# Mutating a nanobody against a Parabacteroides cupin domain-containing protein

Target sequence: MKEKQGLSKVEIKRVVIPQSGKAEYHLHPCSVVGHVVSGTLSFHVEGEKAQLLTGGEVFYEPKNKPILHFDNASDSEFLVFIAYYLIEECEDLIVLLPEK

Starting nanobody, numbered sequentially along the chain: QVQLVESGGRLVQTGGSLRLSCAASGDISIIEQMGWFRQAPGKEREFVAAILLGFAITYYADSVAGRFTISRDNAKNTVALQMNSLKPEDTAIYYCAAGLEADYVAEYDYWGQGTQVTVSS

Structure prediction before any mutation:
Amino acid sequence: MKEKQGLSKVEIKRVVIPQSGKAEYHLHPCSVVGHVVSGTLSFHVEGEKAQLLTGGEVFYEPKNKPILHFDNASDSEFLVFIAYYLIEECEDLIVLLPEK
Amino acid sequence: QVQLVESGGRLVQTGGSLRLSCAASGDISIIEQMGWFRQAPGKEREFVAAILLGFAITYYADSVAGRFTISRDNAKNTVALQMNSLKPEDTAIYYCAAGLEADYVAEYDYWGQGTQVTVSS
């Protein structure tokens, strides 16, 4: 983020998902940042390079940018991550997008 | 407090399809995930599917993967379970549940009354 905005709050979530966990096509009206605690995250912001992230690595879901993949990439491990919702004036934290 | 109401359970034939719905009411802002569990007579209740509301992440038990789809309705905090290619072993009471943590291994905090699904051969 290149410019500081007035946040109303930060919501912090620790998330644990199993091997089958996959996100639907979505966006966040407010930015989300976070990091992987353990496991492997398949992470893809539309228009950017896809990434595989492991423990200690960070992710950034820019506000209003579609997310193509946010999936557990492992067949054998849980994915554990911490996400920080940077809430400004958005009412919804997530918006599901129709298929292309 | 959160209240959960399931609907849609009925008798269907093997190979058929059925859609269950669960409506959440009350203090819905505290719910982190919603899921479906089922219990057949004489068996322990088992996990079927869940959705993390803040991430739109879904996951499924192996026994239903590829046949069942969990989805949410943004307008009403309603979660649905679309069940396709039904088998007699899918016969059970299906329960909607809501959890206050976004954690697959955490216990769910609120439960519905259940809706009966019966799959005939």

Every structure and outcome here comes from computer prediction, and nothing is measured in a laboratory.

## Round 1: V105P

What does V105P do to binding of the target?

Prediction: It enhances binding, and the variant becomes the incumbent.

Val105 in CDR3 rests against target Phe78, whereas proline makes no lasting contact. Nanobody Asn74 gains packing on target Val95, but nanobody Tyr60 and Tyr104 lose backbone hydrogen bonds. These shifts do not explain the gain; proline may usefully stiffen the loop.

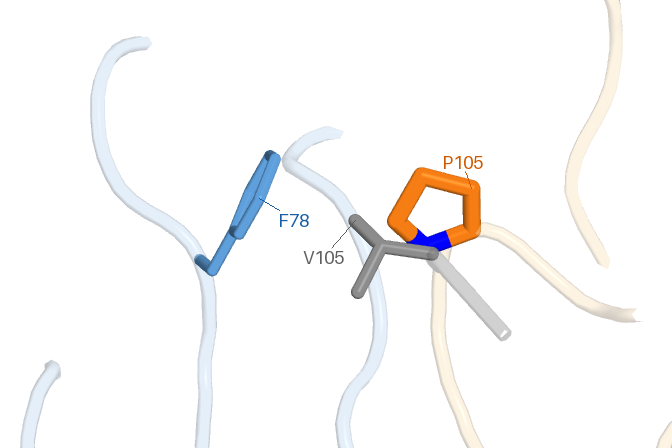
V105P beside target Phe78, with the old side chain gray, the new one orange and target residues blue. Here and below, any dashes link polar atoms that lie close in one sampled model; the text counts only contacts that most of the models share.

## Round 2: F55I and A56W

Do F55I and A56W together improve binding?

Prediction: No, they make it far worse, and both are dropped.

In the incumbent's CDR2, Phe55 covers target Lys13, Val15, Phe81, Ala83 and Tyr85, while Ala56 pairs backbones with target Glu24. The variant cannot be placed reliably on the target. Tryptophan may be too bulky here, but either mutation could be responsible.

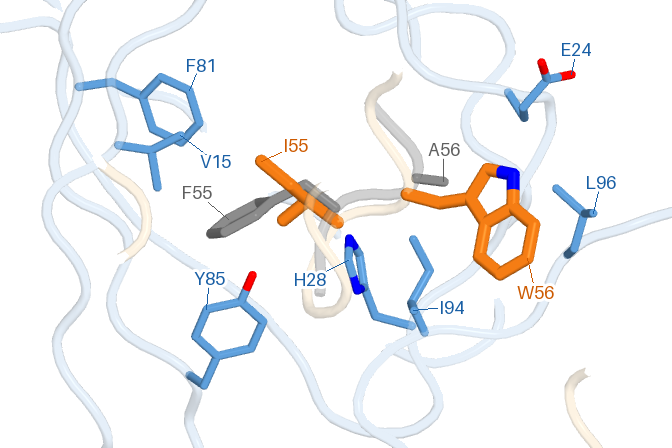
F55I and A56W with target Val15, Glu24, Phe81 and Tyr85.

## Round 3: F55Q and D103E

Does the F55Q/D103E variant bind more tightly than the incumbent?

Prediction: Yes, more tightly, so it is the new incumbent.

Gln55 covers less of the target than phenylalanine, but keeps Val15 and Phe81 and hydrogen-bonds to Tyr85. In CDR3, Asp103 only grazes target Arg14 and Val16; the longer glutamate forms a salt bridge with the first and packs against the second. Nanobody Tyr104 also regains its backbone bond to target Val16. Either mutation could contribute.

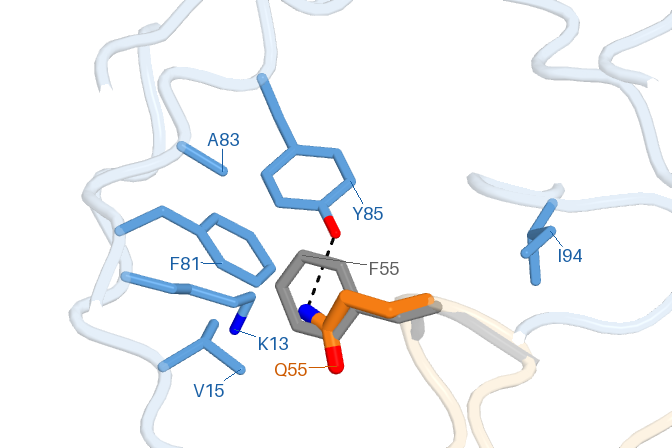
F55Q with target Val15, Phe81 and Tyr85.

## Round 4: Q33A and Q55F

How do Q33A and Q55F affect binding?

Prediction: They reduce it greatly, and the incumbent stays.

Neither glutamine nor alanine at CDR1 position 33 holds a contact with the target. Phe55 recovers its broad packing but cannot hydrogen-bond to target Tyr85. That bond may matter more than coverage, although an indirect effect of Q33A remains possible.

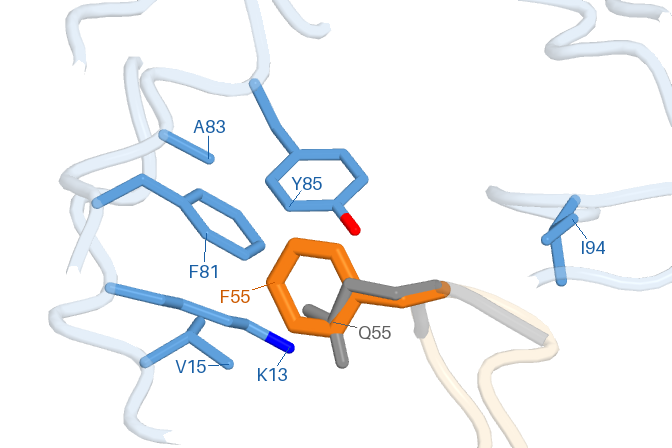
Q55F with target Lys13, Val15, Phe81 and Tyr85.

## Round 5: Y104F

Does Y104F improve binding?

Prediction: No, it makes binding much worse and is rejected.

Tyr104 in CDR3 lies against target Val16, Ile17, Pro18 and Phe78. Phenylalanine keeps the backbone bond to Val16 but packs only on Pro18 and Phe78. The tyrosine hydroxyl has no identified target partner, so its role is unclear; it may help position the ring.

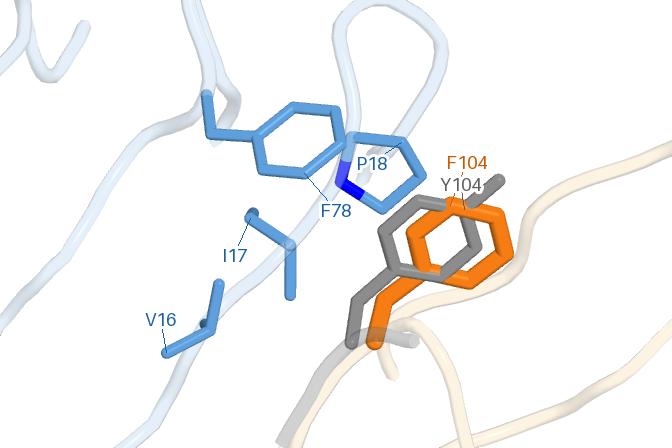
Y104F with target Val16, Ile17, Pro18 and Phe78.

## Round 6: Y59S

Does the Y59S variant bind more tightly than the incumbent?

Prediction: No, far less tightly, so Tyr59 stays.

This CDR2 tyrosine leans on target Pro18, which the short serine scarcely reaches. Nanobody Ile57 also loses target Phe70, and nanobody Asn74 loses target Val95 and Leu96. The aromatic ring probably suits proline's flat face and steadies nearby packing.

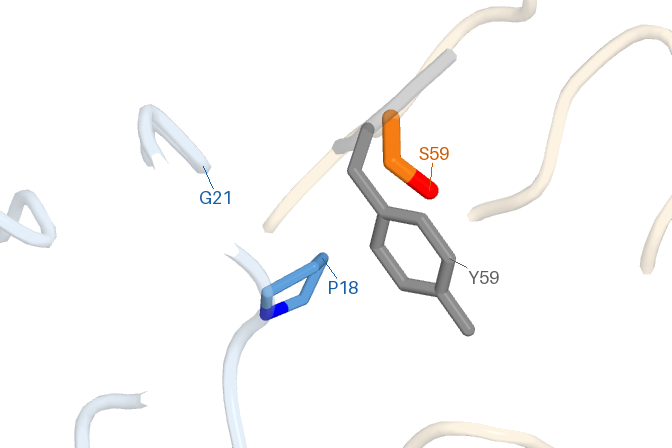
Y59S with target Pro18 and Gly21.

## Round 7: A102V

What is the consequence of A102V for binding?

Prediction: Binding is reduced, and the mutation is discarded.

Ala102 in CDR3 packs on target Val15 and pairs backbones with target Val16. Valine gives up both and touches target Lys13 instead, while nanobody Glu103 loses its salt bridge. Extra nonpolar bulk seems to displace the loop from the target strand.

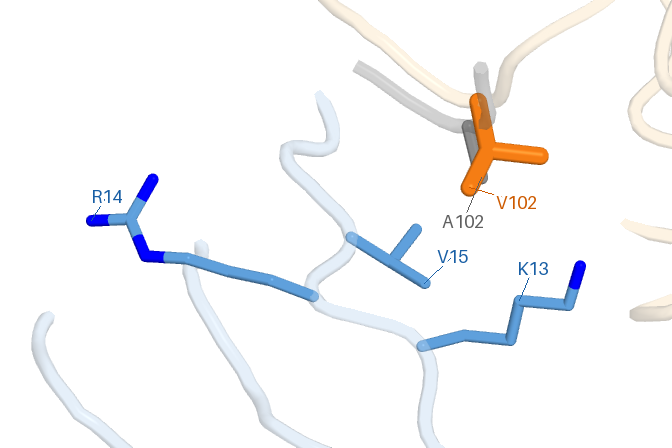
A102V with target Lys13, Arg14 and Val15.

## Round 8: Q55L

Does Q55L improve binding?

Prediction: No, it makes binding far worse, and Gln55 is retained.

Leucine is close to glutamine in size but lacks its amide. It keeps target Phe81 while losing the packing on Val15 and the hydrogen bond to Tyr85. This single mutation strengthens the inference that position 55 benefits from a polar tip.

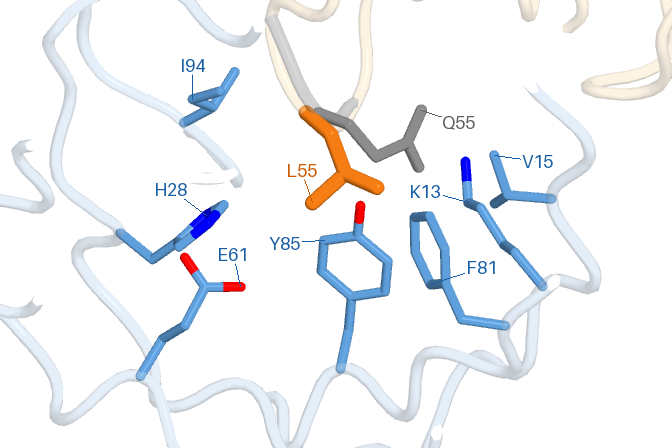
Q55L with target Val15, Phe81 and Tyr85.

## Round 9: L53S and Y104F

Does the L53S/Y104F variant bind more tightly than the incumbent?

Prediction: No, much less tightly, and neither mutation is kept.

In the incumbent, Leu53 in CDR2 only brushes target Ile94, while Tyr104 packs broadly around target Pro18. The variant has no dependable placement. Y104F is already costly alone, so serine's own effect is uncertain.

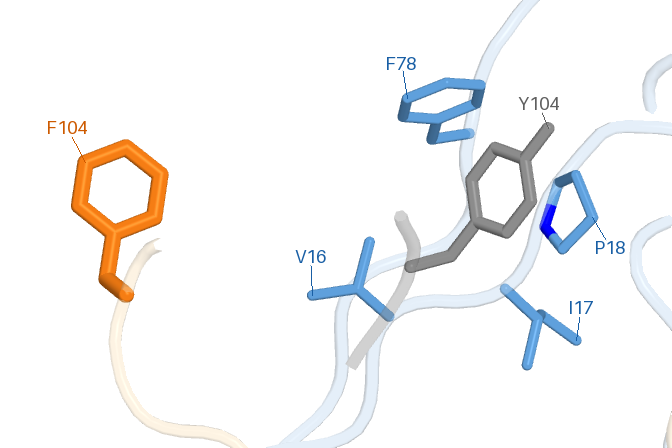
Y104F with target Val16, Ile17, Pro18 and Phe78, with the variant overlaid on the earlier design's pose.

## Round 10: L53V and I57F

What do L53V and I57F do to binding?

Prediction: They reduce it sharply, leaving the incumbent in place.

Val53 loses leucine's faint contact with target Ile94. Ile57 in CDR2 nestles among target Ile17, Gly21, Lys22, Ala23, Phe70 and Phe81; phenylalanine keeps only Ala23 and meets His26 and Ile94 instead. Nanobody Thr58 swaps a hydrogen bond to target Lys22 for one to Glu24. The ring may fit the pocket poorly, though its effect is not isolated.

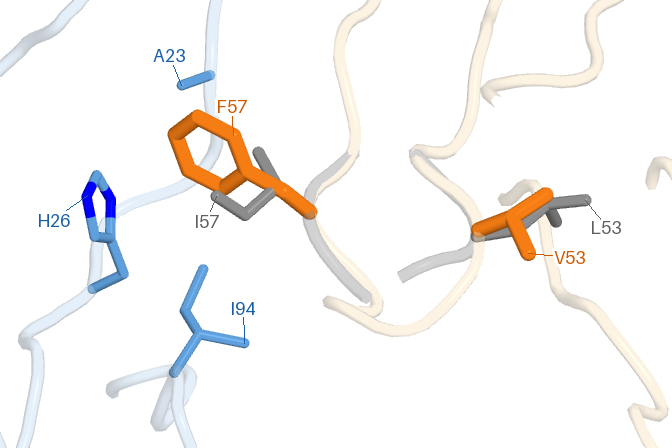
I57F and L53V with target Ala23, His26 and Ile94, with the old binder overlaid on the new pose.

## Round 11: I57G and Y104V

Do I57G and Y104V improve binding?

Prediction: No, they make it much worse, and both are rejected.

The nanobody docks differently. Gly57 has no side chain to fill isoleucine's pocket and merely skims target Ile94. Val104 replaces tyrosine's contacts with a backbone hydrogen bond to target Arg14. Losing both packing anchors probably explains the move.

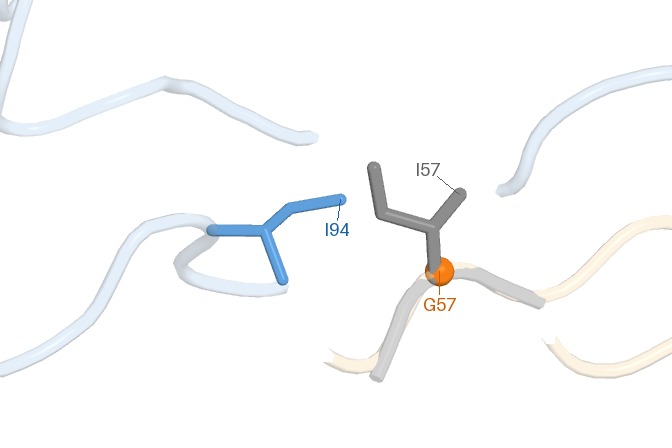
I57G near target Ile94, with the old binder overlaid on the new pose.

## Round 12: E101D and A102T

Does the E101D/A102T variant bind more tightly than the incumbent?

Prediction: Yes, more tightly, and it takes over as incumbent.

Neither acid at CDR3 position 101 engages the target consistently. Thr102 preserves alanine's contacts with target Val15 and Val16 and adds a hydrogen bond to the backbone of target Arg14. Threonine is shaped like valine, so its hydroxyl plausibly makes the difference, though E101D may contribute. The gain comes despite losses elsewhere, including nanobody Tyr104's backbone bond to target Val16.

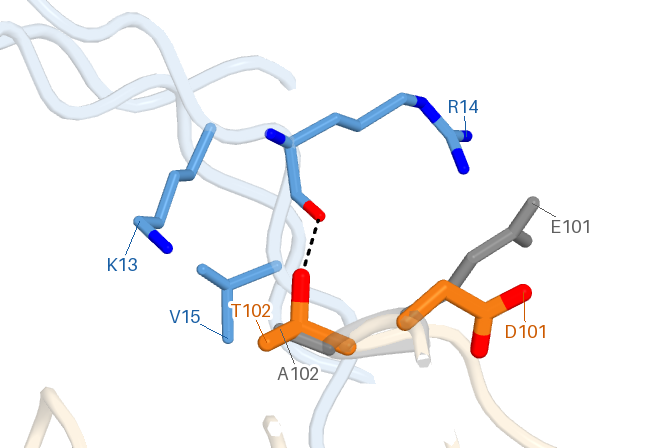
A102T and E101D with target Lys13, Arg14 and Val15.

## Round 13: Y59R

How does Y59R affect binding?

Prediction: It reduces binding greatly and is not carried forward.

Arginine packs on target Pro18 just as tyrosine does, so the contacts do not account for the drop. A flexible, charged chain may be a poor substitute for a rigid ring.

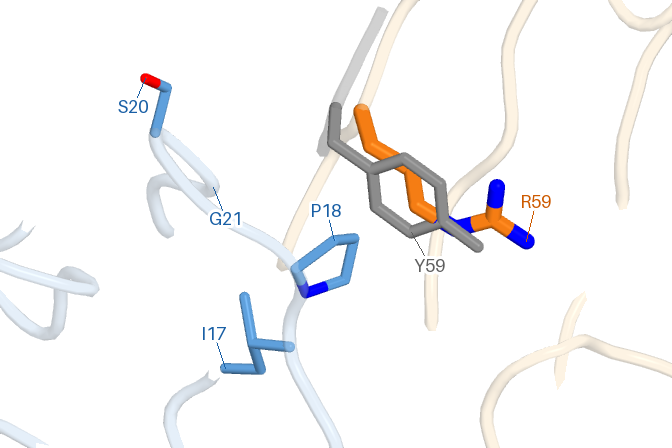
Y59R with target Ile17, Pro18, Ser20 and Gly21.

## Round 14: Y59W and E103L

Do Y59W and E103L improve binding?

Prediction: No, they make it far worse, and the incumbent stands.

The nanobody adopts another pose. Trp59 leaves target Pro18 for the pocket that Ile57 fills in the incumbent, hydrogen-bonding to the backbone of target Phe70. Uncharged Leu103 cannot form glutamate's salt bridge and hardly touches target Arg14. Extensive new packing evidently need not help, but the blame cannot be divided.

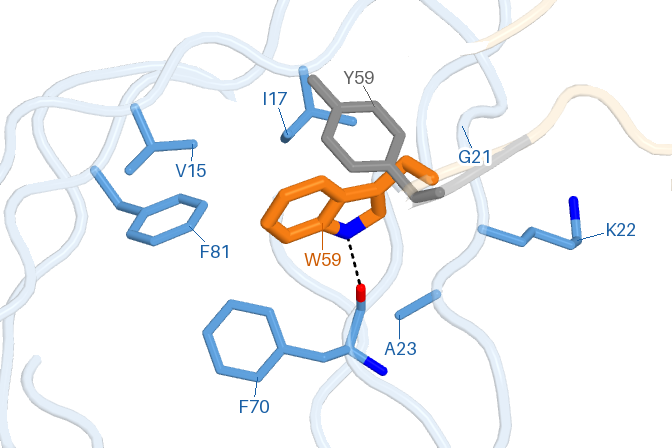
Y59W with target Ile17, Ala23, Phe70 and Phe81, with the old binder overlaid on the new pose.

## Round 15: T102L

Does the T102L variant bind more tightly than the incumbent?

Prediction: No, less tightly, so Thr102 remains.

Leucine abandons threonine's contacts with target Arg14, Val15 and Val16 and settles against Lys13. Nanobody Glu103 loses its salt bridge too. This echoes valine, suggesting that nonpolar side chains larger than alanine hold the loop away from the strand.

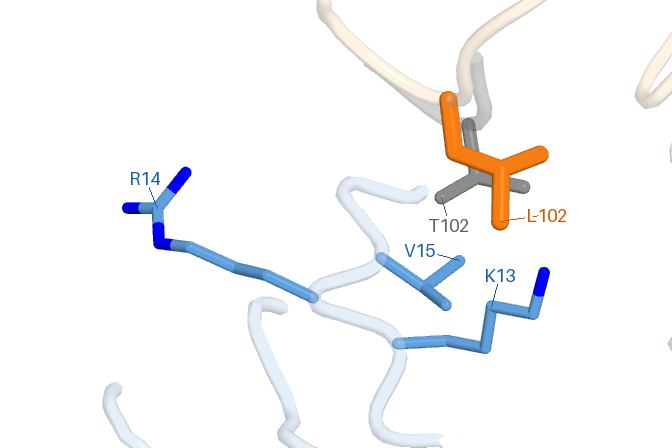
T102L with target Lys13, Arg14 and Val15.

## Round 16: G54R and Y104M

What is the consequence of G54R and Y104M for binding?

Prediction: Binding is reduced, and both are dropped.

Gly54 in CDR2 hydrogen-bonds through its backbone to target Tyr85. Arginine trades that bond for packing on target Tyr85 and Leu93 and a salt bridge to Glu11, but sits near the like-charged Lys13. Met104 keeps target Val16 and Phe78 but loses Pro18. Either change could outweigh the new bridge.

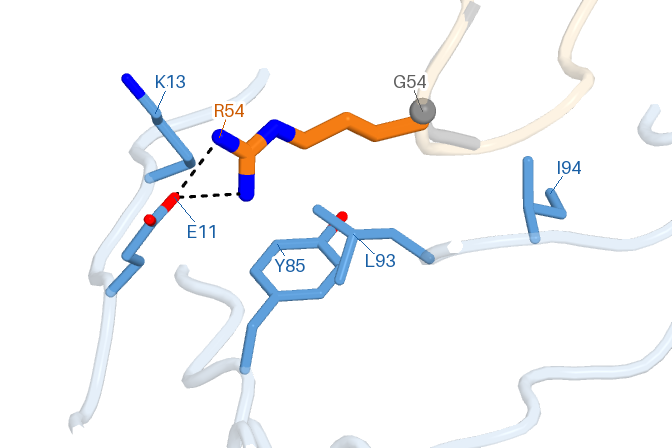
G54R with target Glu11, Lys13, Tyr85 and Leu93.

## Round 17: I57Y

Does I57Y improve binding?

Prediction: No, it makes binding much worse, and Ile57 is kept.

Tyrosine retains isoleucine's packing partners and adds a hydrogen bond to the backbone of target Phe70. However, nanobody Thr58 loses its hydrogen bonds to target Lys22, and nanobody Ala56 leaves target His26. The larger ring seems to pry the neighboring backbone away.

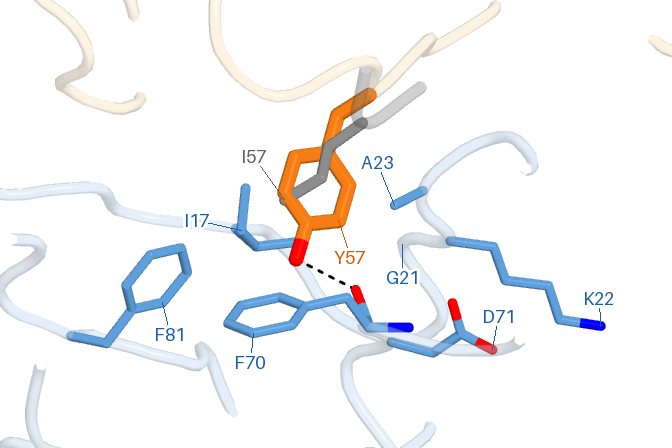
I57Y with target Ile17, Lys22, Phe70 and Phe81.

## Round 18: T58Q and Y59K

Does the T58Q/Y59K variant bind more tightly than the incumbent?

Prediction: No, far less tightly, and the pair is discarded.

Gln58 in CDR2 keeps the backbone pairing with target Lys22 and touches target Glu24, but loses threonine's additional bond to the Lys22 backbone. Lys59, like tyrosine, reaches target Pro18. The result with Arg59 makes lysine suspect, but the lost bond may also count.

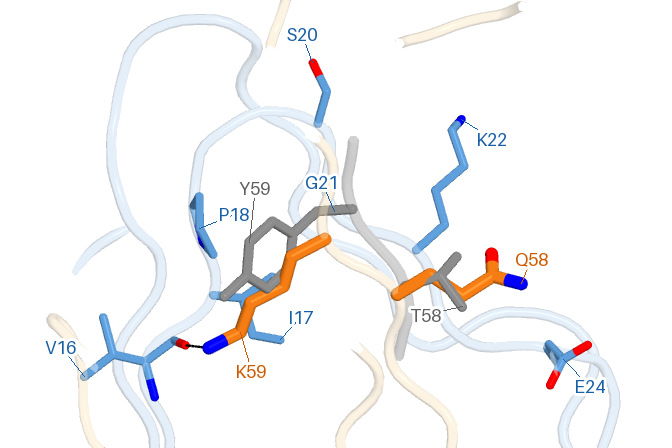
T58Q and Y59K with target Pro18, Lys22 and Glu24.

## Round 19: I30S and E103D

What do I30S and E103D do to binding?

Prediction: They leave it essentially unaltered, and the incumbent stays.

CDR1 position 30 has no persistent target contact before or after. The shorter Asp103 loses the salt bridge to target Arg14 and only grazes Val16. Unless I30S compensates, that bridge appears dispensable in this design.

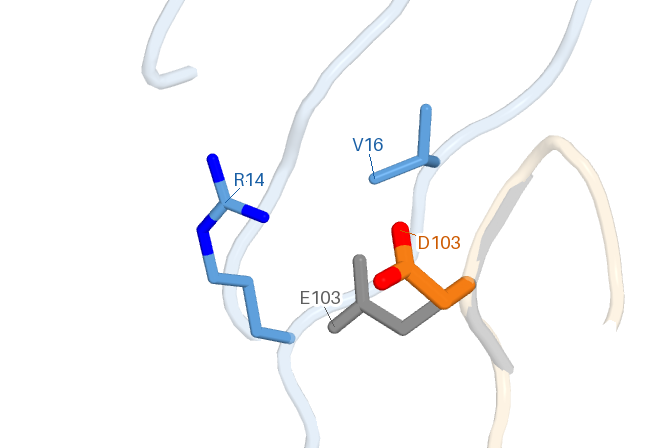
E103D with target Arg14 and Val16.

## What the predictions favor

The best design comes from round 12 and carries F55Q, E101D, A102T, D103E and V105P. Its interface is modelled with confidence, and it is predicted to bind far better than the starting nanobody.

Final sequence: QVQLVESGGRLVQTGGSLRLSCAASGDISIIEQMGWFRQAPGKEREFVAAILLGQAITYYADSVAGRFTISRDNAKNTVALQMNSLKPEDTAIYYCAAGLDTEYPAEYDYWGQGTQVTVSS

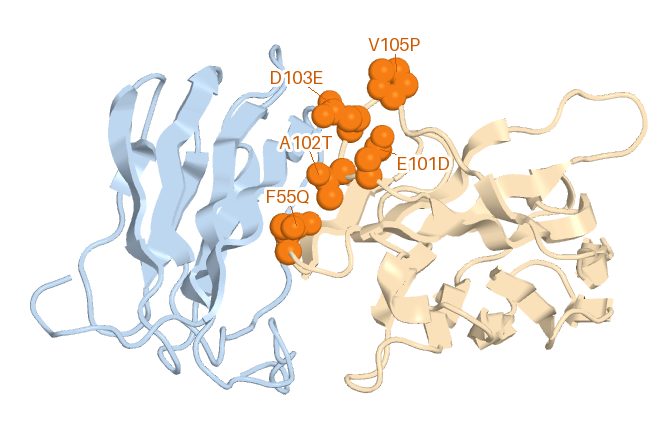
The final complex, with the target pale blue, the nanobody pale orange and side chains that differ from the start as orange spheres.

In CDR2, the predictions favor polar Gln55 bonding to target Tyr85, branched Ile57 in the pocket by target Phe70 and Phe81, and Tyr59 against target Pro18. Ala56 and Thr58 pair backbones with target Glu24 and Lys22, an arrangement worth preserving.

In CDR3, they favor small, hydroxyl-bearing Thr102 along target Arg14 to Val16, Tyr104 against target Pro18 and Phe78, and proline at 105. Either acid seems acceptable at 103.

They disfavor nonpolar replacements at 55, aromatic rings at 57, small or positive side chains at 59, valine or leucine at 102, and removal of the Tyr104 hydroxyl. Extra contacts seem a poor trade when they disturb the backbone pairing.